The starting design was a nanobody set against a DUF6966 domain-containing protein from Vibrio, of which the sequence below may be a single domain.

Target: MKNISSIVSEMIELLETYGYFDWAKALKSNVSYMSDSPTEAKSRIVSMYGGMGSLNDIVLHQNGVPNLKDNLRFSELRSELYNICIK

Starting design: QVQLQESGGGLVQAGGSLRLSCAASGGTSSILIMAWFRQAPGKAREFAAGIFVKIGITDYEDSVKGRFTISRDNAKNTMYLQMNSLKPEDTAVYYCAALARDTSGTVPPGMLVVYWGKGTQVTVSS

The two are predicted to dock like this:
């Protein structure tokens, strides 16, 4: 079973590679609550899935060229993270 | 929500060819990516080929480059994989995948998620 830390770490790596630094910072900040307040950390992460313009909509592009594997991987991680956090 | 149906698998001699199809239905206007993955016996599922539906940009794993060609028919919402010069190591279950927006309501509305088909067996005999 993957834990939240490893999923978020891989998502942050992908976001930073494609220049989504504000999103990466937000994930870092929210996951930092996990050690002291796992319920709050999960609630903060779930709030990032807020519809249009949120984590839901991210498609990774670099210089106008998307990467197929990275978008599929990011999307799997995004779904895994949501499912863990709503439990 | 998106449903995917693979077809075209079967048994073929080494050096032969097969053409796989993946027909998409249910919310297909939101599909961004379609891809083929494969899983050989005892191995992890791995990416083989993919296409960005709107712009037609494709990508292939090195082991299939020059032998496999991905294409699509947007009017039919169908992706194809032409597999030429098949080798015994191409033996696997081939899965269709699609990245599309969820309409089921089990995740936040409009979230981009990966949908999987049930797979089609390709067996290459020597």
């Amino acid at each position: 079973m993957k834990n939240i830390s490893s999923i978020v770490s891989e998502m942050i790596e992908l976001l930073e590679t494609y220049g989504y630094f504000d999103w990466a910072k937000a994930l870092k900040s929210n996951v930092s609550y996990m050690s002291d307040s796992p319920t709050e950390a999960k609630s903060r992460i779930v709030s990032m899935y807020g519809g249009m313009g949120s984590l839901n909509d991210i498609v990774l592009h670099q210089n106008g060229v998307p990467n197929l594997k990275d978008n599929l991987r990011f999307s799997e991680l995004r779904s895994e993270l949501y499912n863990i956090c709503i439990k | 929500q998106v449903q995917l149906q693979e077809s075209g698998g079967g048994l073929v001699q080494a050096g032969g060819s097969l053409r796989l199809s993946c027909a998409a239905s249910g919310g297909t206007s939101s599909i961004l990516i379609m891809a083929w993955f494969r899983q050989a016996p005892g191995k992890a599922r791995e990416f083989a080929a993919g296409i960005f539906v709107k712009i037609g940009i494709t990508d292939y794993e090195d082991s299939v480059k020059g032998r496999f060609t991905i294409s699509r028919d947007n009017a039919k919402n169908t992706m194809y994989l032409q597999m030429n010069s098949l080798k015994p190591e191409d033996t696997a279950v081939y899965y269709c995948a699609a990245l599309a927006r969820d309409t089921s309501g089990t995740v936040p509305p409009g979230m981009l998620v990966v949908y999987w088909g049930k797979g089609t067996q390709v067996t290459v005999s020597s």

Residues are numbered sequentially along each chain, not by an antibody scheme. Every structure and every effect on binding described here is a computational judgment about a predicted interface, not a measurement.

The nanobody lay along a helical stretch of the target and its neighbouring loops. At one end, binder I33, F37, F47 and F52 covered target P66, N67, L68, K69 and L72, while binder E61 formed a salt bridge with K69. CDR3 covered the rest. Its V114 rested on target L72, S75 and E76, its M111 lay among Y49, N56, R78 and S79, and its V107 and P108 met Y82, with P108 also reaching Y49. Binder R101 paired with target D57, and the backbone of binder L112 hydrogen-bonded to target R78.

The first variant, L99G+P109L in CDR3, was predicted to be harmful. Binder L99 had only grazed target L72 and S75, and P109 had grazed N56; of these, just the touch on L72 remained. Binder L112 gained packing on target S75 but lost its bond to R78, and the R101 salt bridge broke. Adding a glycine and removing a proline may have loosened the loop, though neither mutation can be blamed alone.

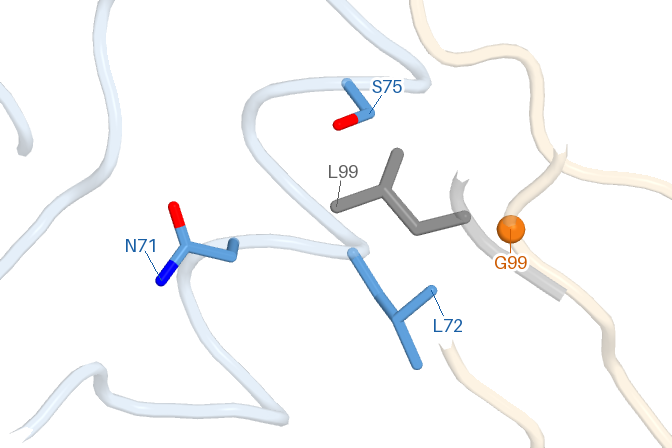
L99G beside target N71, L72 and S75, with the old side chain in gray, the new one in orange and target residues in blue. Each close-up shows one of several predicted models, with close polar atoms joined by dashes; the description keeps to bonds found in a majority of the models.

L32R, in CDR1, was expected to reduce affinity relative to the starting design. Leucine and arginine both merely brushed target V59, so the contacts did not explain the loss.

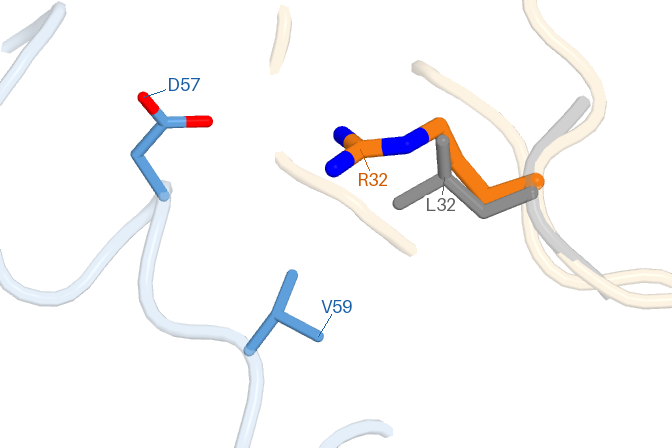
L32R with target D57 and V59.

The CDR3 mutation T106S was predicted to be harmless but brought no gain, and the starting design stood. With or without its methyl group, the residue only skimmed target Y82.

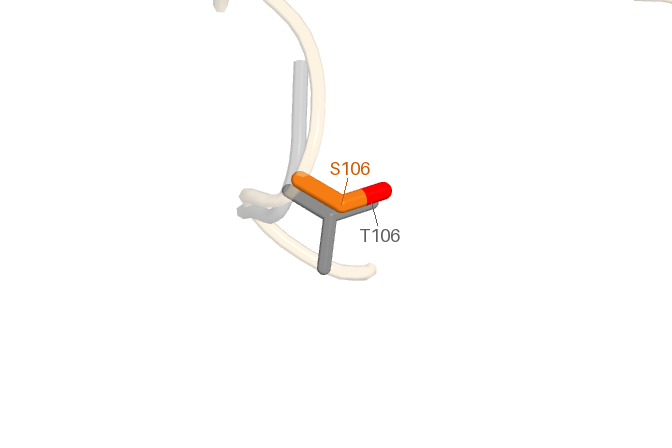
T106S, with no target residue near enough to draw.

For L112G, the prediction was reduced affinity. The backbone hydrogen bond at this position moved from target R78 to S79. Binder L99 and M111 picked up packing on target S75 and Y82 respectively, but both salt bridges disappeared. A flexible glycine may have let the nanobody settle differently.

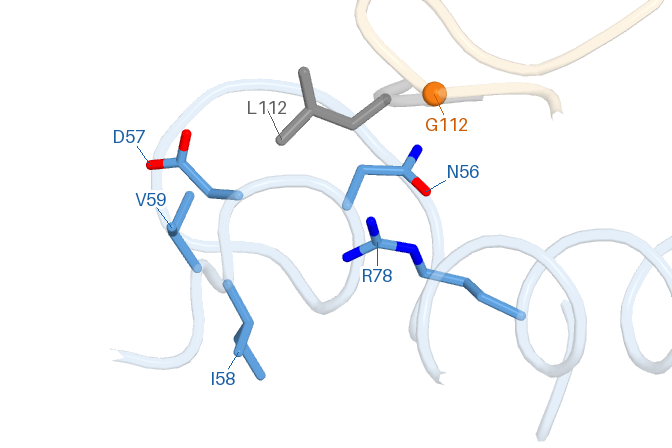
L112G among target N56, D57, I58, V59 and R78.

M111S was predicted to be harmful. The methionine had fitted against target Y49, N56, R78 and S79, whereas serine offered only a hydrogen bond to N56. That polar link apparently could not replace a long, pliable side chain filling the space.

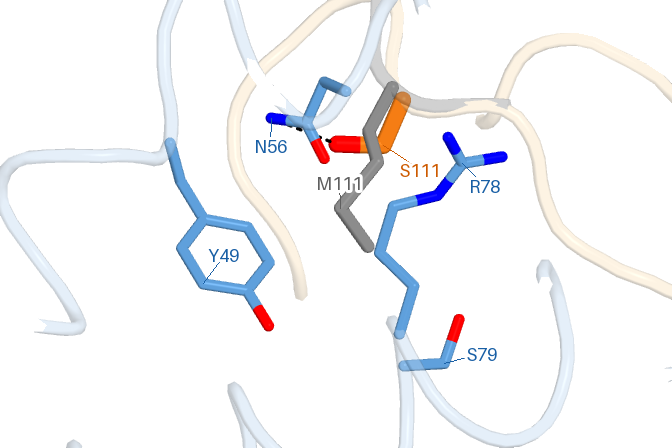
M111S with target Y49, N56, R78 and S79.

The pair I55P+V107T was expected to enhance affinity and became the best design so far. Binder position 55, in CDR2, had no lasting target contact before or after, and threonine at 107 touched target Y82 less than valine had. The gains lay elsewhere in CDR3, where the P109 backbone bonded to target N56 and L112 settled against target D57. The loop may have been better seated, but the credit could not be divided between the mutations.

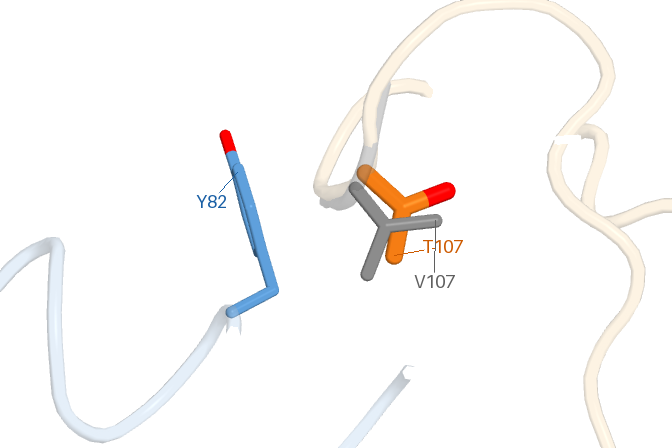
V107T next to target Y82.

On that background, T107Y was predicted to be helpful and was carried forward. Where threonine had hardly reached target Y82, tyrosine lay against S79, Y82 and N83 and hydrogen-bonded to N83. A broad ring with a polar tip seems well matched to this partly aromatic, partly polar helix surface.

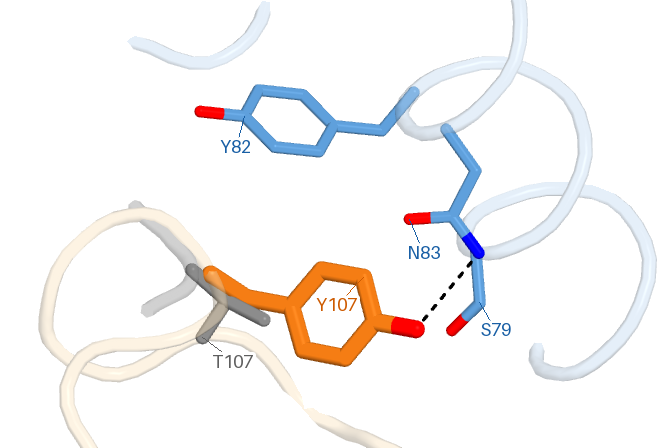
T107Y with target S79, Y82 and N83.

P55T was expected to leave affinity about unchanged, so the proline stayed. Neither residue held a contact with the target, and the result suggested that proline itself was not essential here.

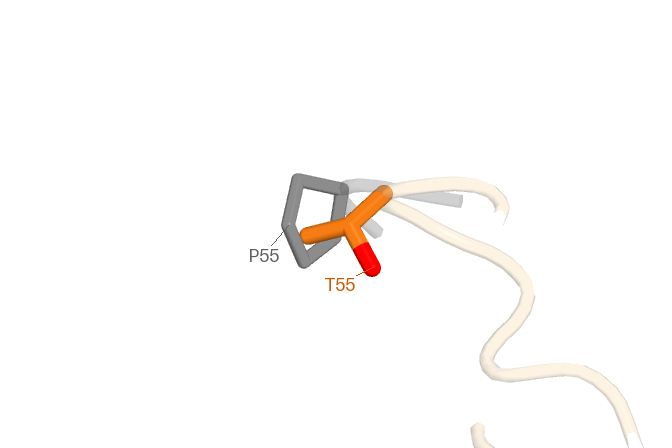
P55T, with no target residue close enough to show.

With L112P, predicted affinity fell below that of the best design so far. By now the leucine packed against target D57, and its backbone bonded both to R78 and to the backbone of N56. Proline kept only the R78 bond, and binder F52 also lost its packing on target N67. Proline has no amide hydrogen to donate, which plausibly explains the missing link to N56.

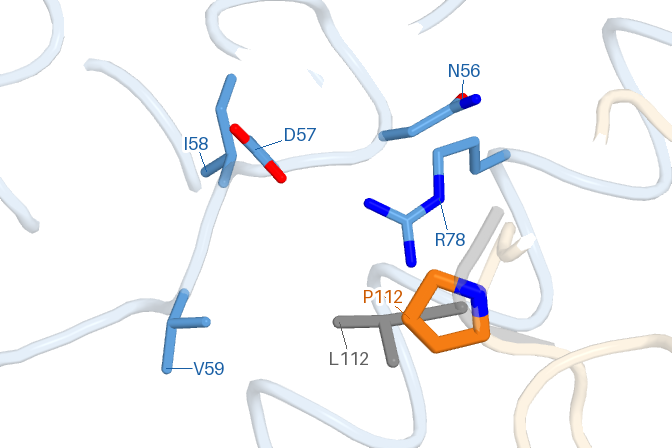
L112P among target N56, D57, I58, V59 and R78.

T106S, tried again with tyrosine now beside it, was predicted to be harmless and was not kept. Either side chain made only glancing contact with target Y82.

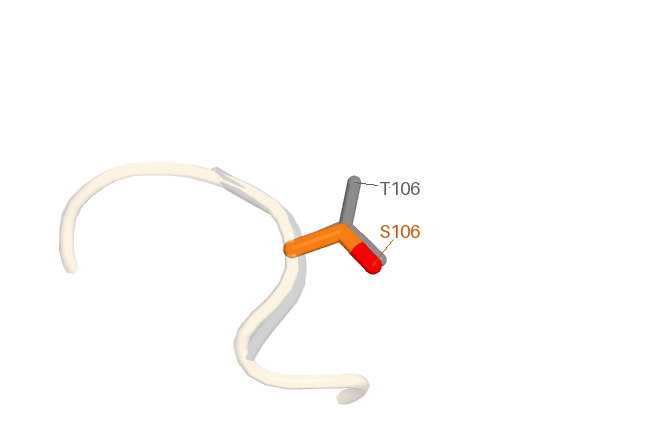
T106S, with no target residue within drawing range.

L112V was expected to reduce affinity greatly. Valine retained both backbone bonds, to target N56 and R78, along with the packing on D57, so the contacts did not account for the drop. A shorter side chain that branches next to the backbone may simply have fitted less well.

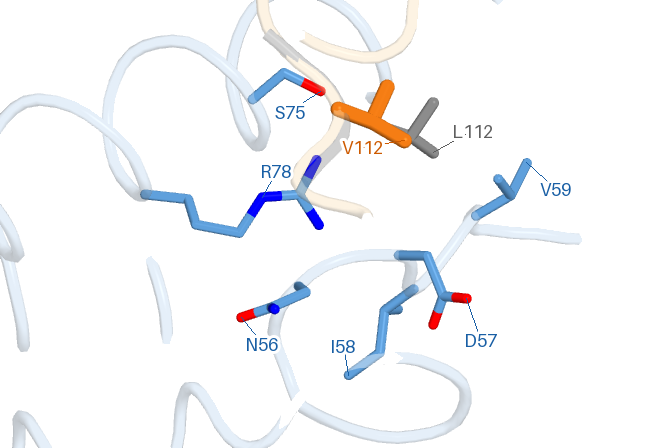
L112V with target N56, D57, I58, V59, S75 and R78.

P109E was predicted to be neutral, and the best design so far kept its proline. The hydrogen bond to target N56 came from the backbone and survived, which probably explains why so different a side chain was tolerated.

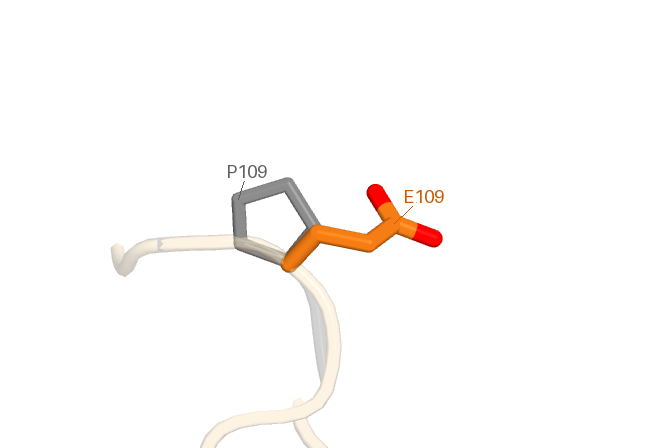
P109E, with no target residue near enough to appear.

One position earlier, P108G was predicted to be very harmful. Proline had rested on target Y49 and Y82, while glycine scarcely reached Y82. Binder Y107 also lost its bond to target N83, and L112 lost its hold on N56 and D57. The proline ring likely served both as a partner for aromatic side chains and as a brace for the loop.

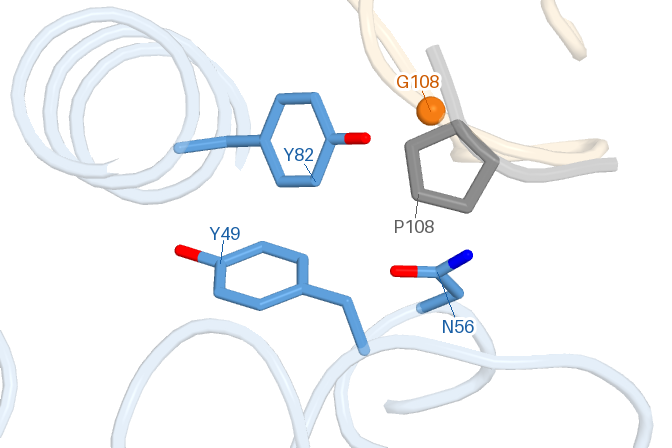
P108G with target Y49, N56 and Y82.

Y107H+L112Q was expected to reduce affinity sharply. Histidine kept none of the tyrosine's contacts with target S79, Y82 and N83. Glutamine bonded to the backbone of target N56 and I58 and both bonded to and packed against R78, while binder M111 gained contact with Y82. These additions evidently did not compensate, although the share of each mutation was unresolved.

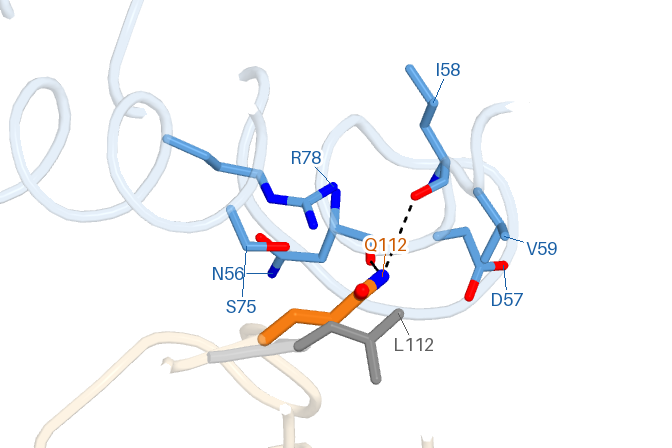
L112Q with target N56, D57, I58, V59, S75 and R78.

In CDR1 and CDR2, I33W+G50S was predicted to be strongly harmful. Isoleucine had sat on target L68 and L72; tryptophan left L72 and spread over V59, P66, L68 and N71. Serine pressed on target L68, which glycine had only brushed. Meanwhile binder F47 lost its packing on K69, and F52 on N67 and L68. The added bulk, from either mutation or both, may have pushed these neighbours off the target.

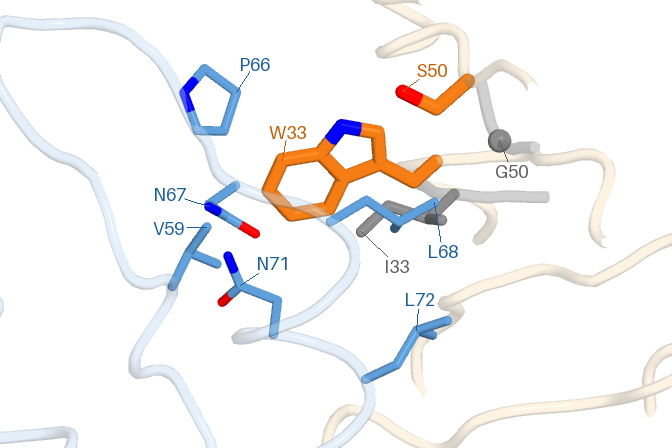
I33W+G50S with target V59, P66, N67, L68, N71 and L72.

F52L, in CDR2, was expected to enhance affinity, and it joined P55 and Y107 in the best design so far. Leucine kept the packing on target P66 and L68 and gave up N67. Binder L32 now lay against target V59, and F47 reached L72. A smaller hydrophobic side chain perhaps allowed the surrounding surface to close in.

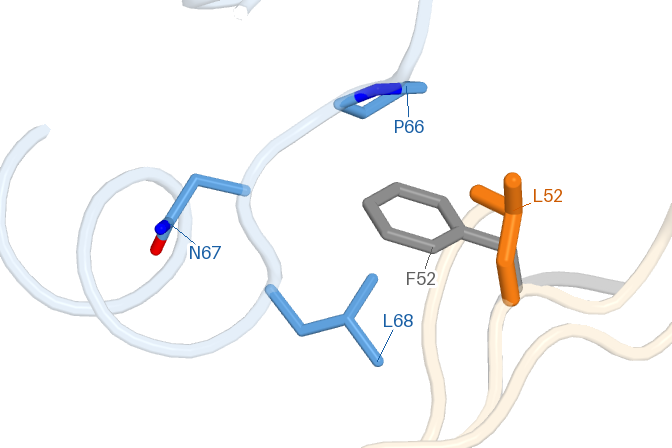
F52L beside target P66, N67 and L68.

D59Y, also in CDR2, was predicted to be harmless without being helpful, and was not adopted. Tyrosine packed against target L68, which aspartate had only grazed, but the new contacts of binder L32 and F47 were lost. Gain and loss may have cancelled.

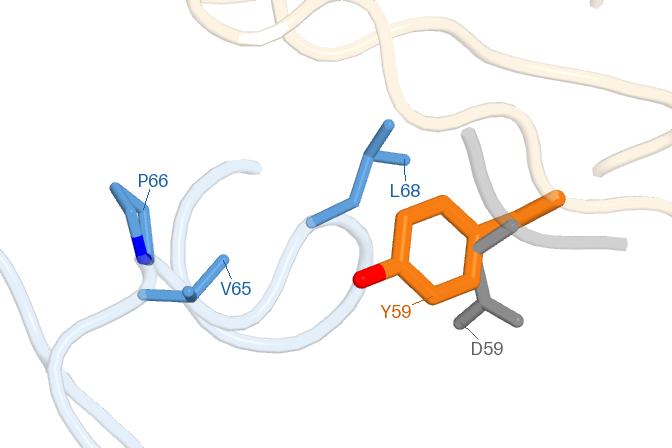
D59Y with target V65, P66 and L68.

For P108W, a large reduction in affinity was expected. Proline at this stage packed only against target Y82, whereas tryptophan reached target Y49, G50, N56 and Y82. Yet binder R101 came away from target M52, Y107 lost its packing on N83, and L112 lost its backbone bond with N56. The large ring seems to have won its contacts by disturbing the rest of CDR3.

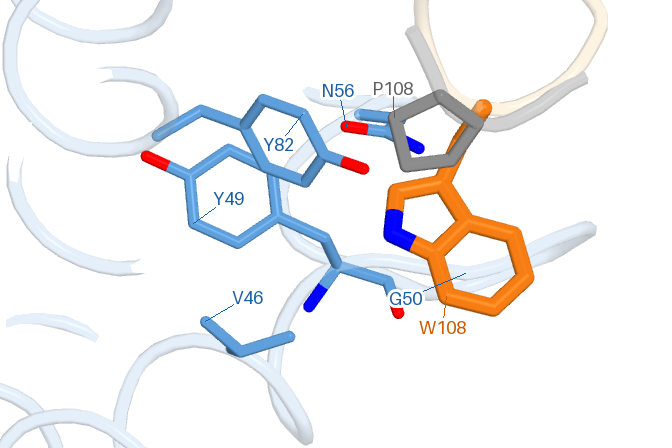
P108W with target V46, Y49, G50, N56 and Y82.

T106V was predicted to make no real difference, and threonine remained. Valine, like threonine, stayed at the fringe of target Y82, where trading a hydroxyl for a methyl group appeared to matter little.

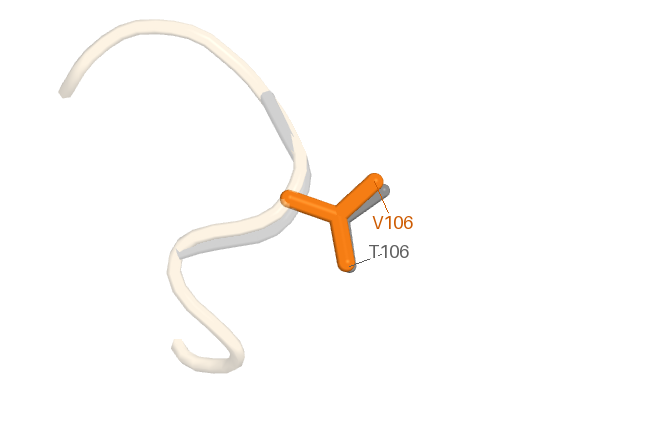
T106V, with no target residue close enough to include.

The best design overall carried F52L+I55P+V107Y relative to the start. It was predicted to bind far better than the starting design, and its interface was modelled with confidence.

Final design: QVQLQESGGGLVQAGGSLRLSCAASGGTSSILIMAWFRQAPGKAREFAAGILVKPGITDYEDSVKGRFTISRDNAKNTMYLQMNSLKPEDTAVYYCAALARDTSGTYPPGMLVVYWGKGTQVTVSS

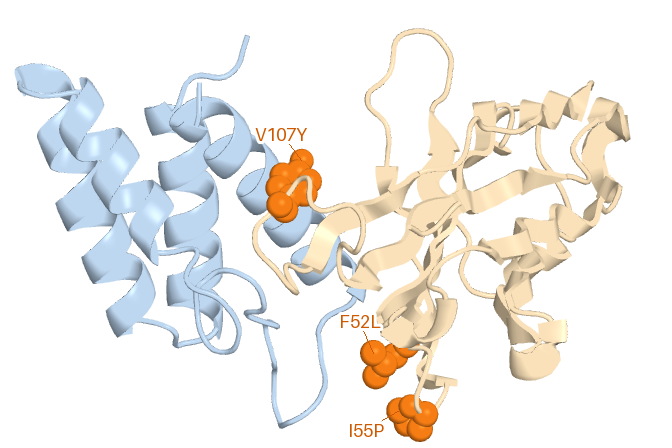
The whole final complex, with the target in pale blue, the binder in pale orange and the side chains that differ from the start as orange spheres.

Against this target, the predictions favor a closely fitted CDR3: tyrosine at 107 for target S79, Y82 and N83, proline at 108 against Y82, and a long side chain such as methionine at 111 among Y49, N56, R78 and S79. At binder 112 they favor leucine, with its backbone free to bond to target N56 and R78. Around target P66, L68 and L72, they prefer moderately sized hydrophobic residues, as in binder I33 and L52. The favored interface also includes packing from binder L32, F37, F47, I57 and V114, a hydrogen bond from W116 to target E76, and salt bridges from E61 and R101 to target K69 and D57, though of these binder positions only 32 was varied.

Binder positions 55, 59, 106 and 109 tolerated the single mutations tried there. The predictions argue against glycine or tryptophan at 108, serine at 111, glycine, proline or valine at 112, arginine at 32, and enlarging 33 and 50 together. They favor a larger side chain where it reaches new target surface without costing its neighbours their contacts.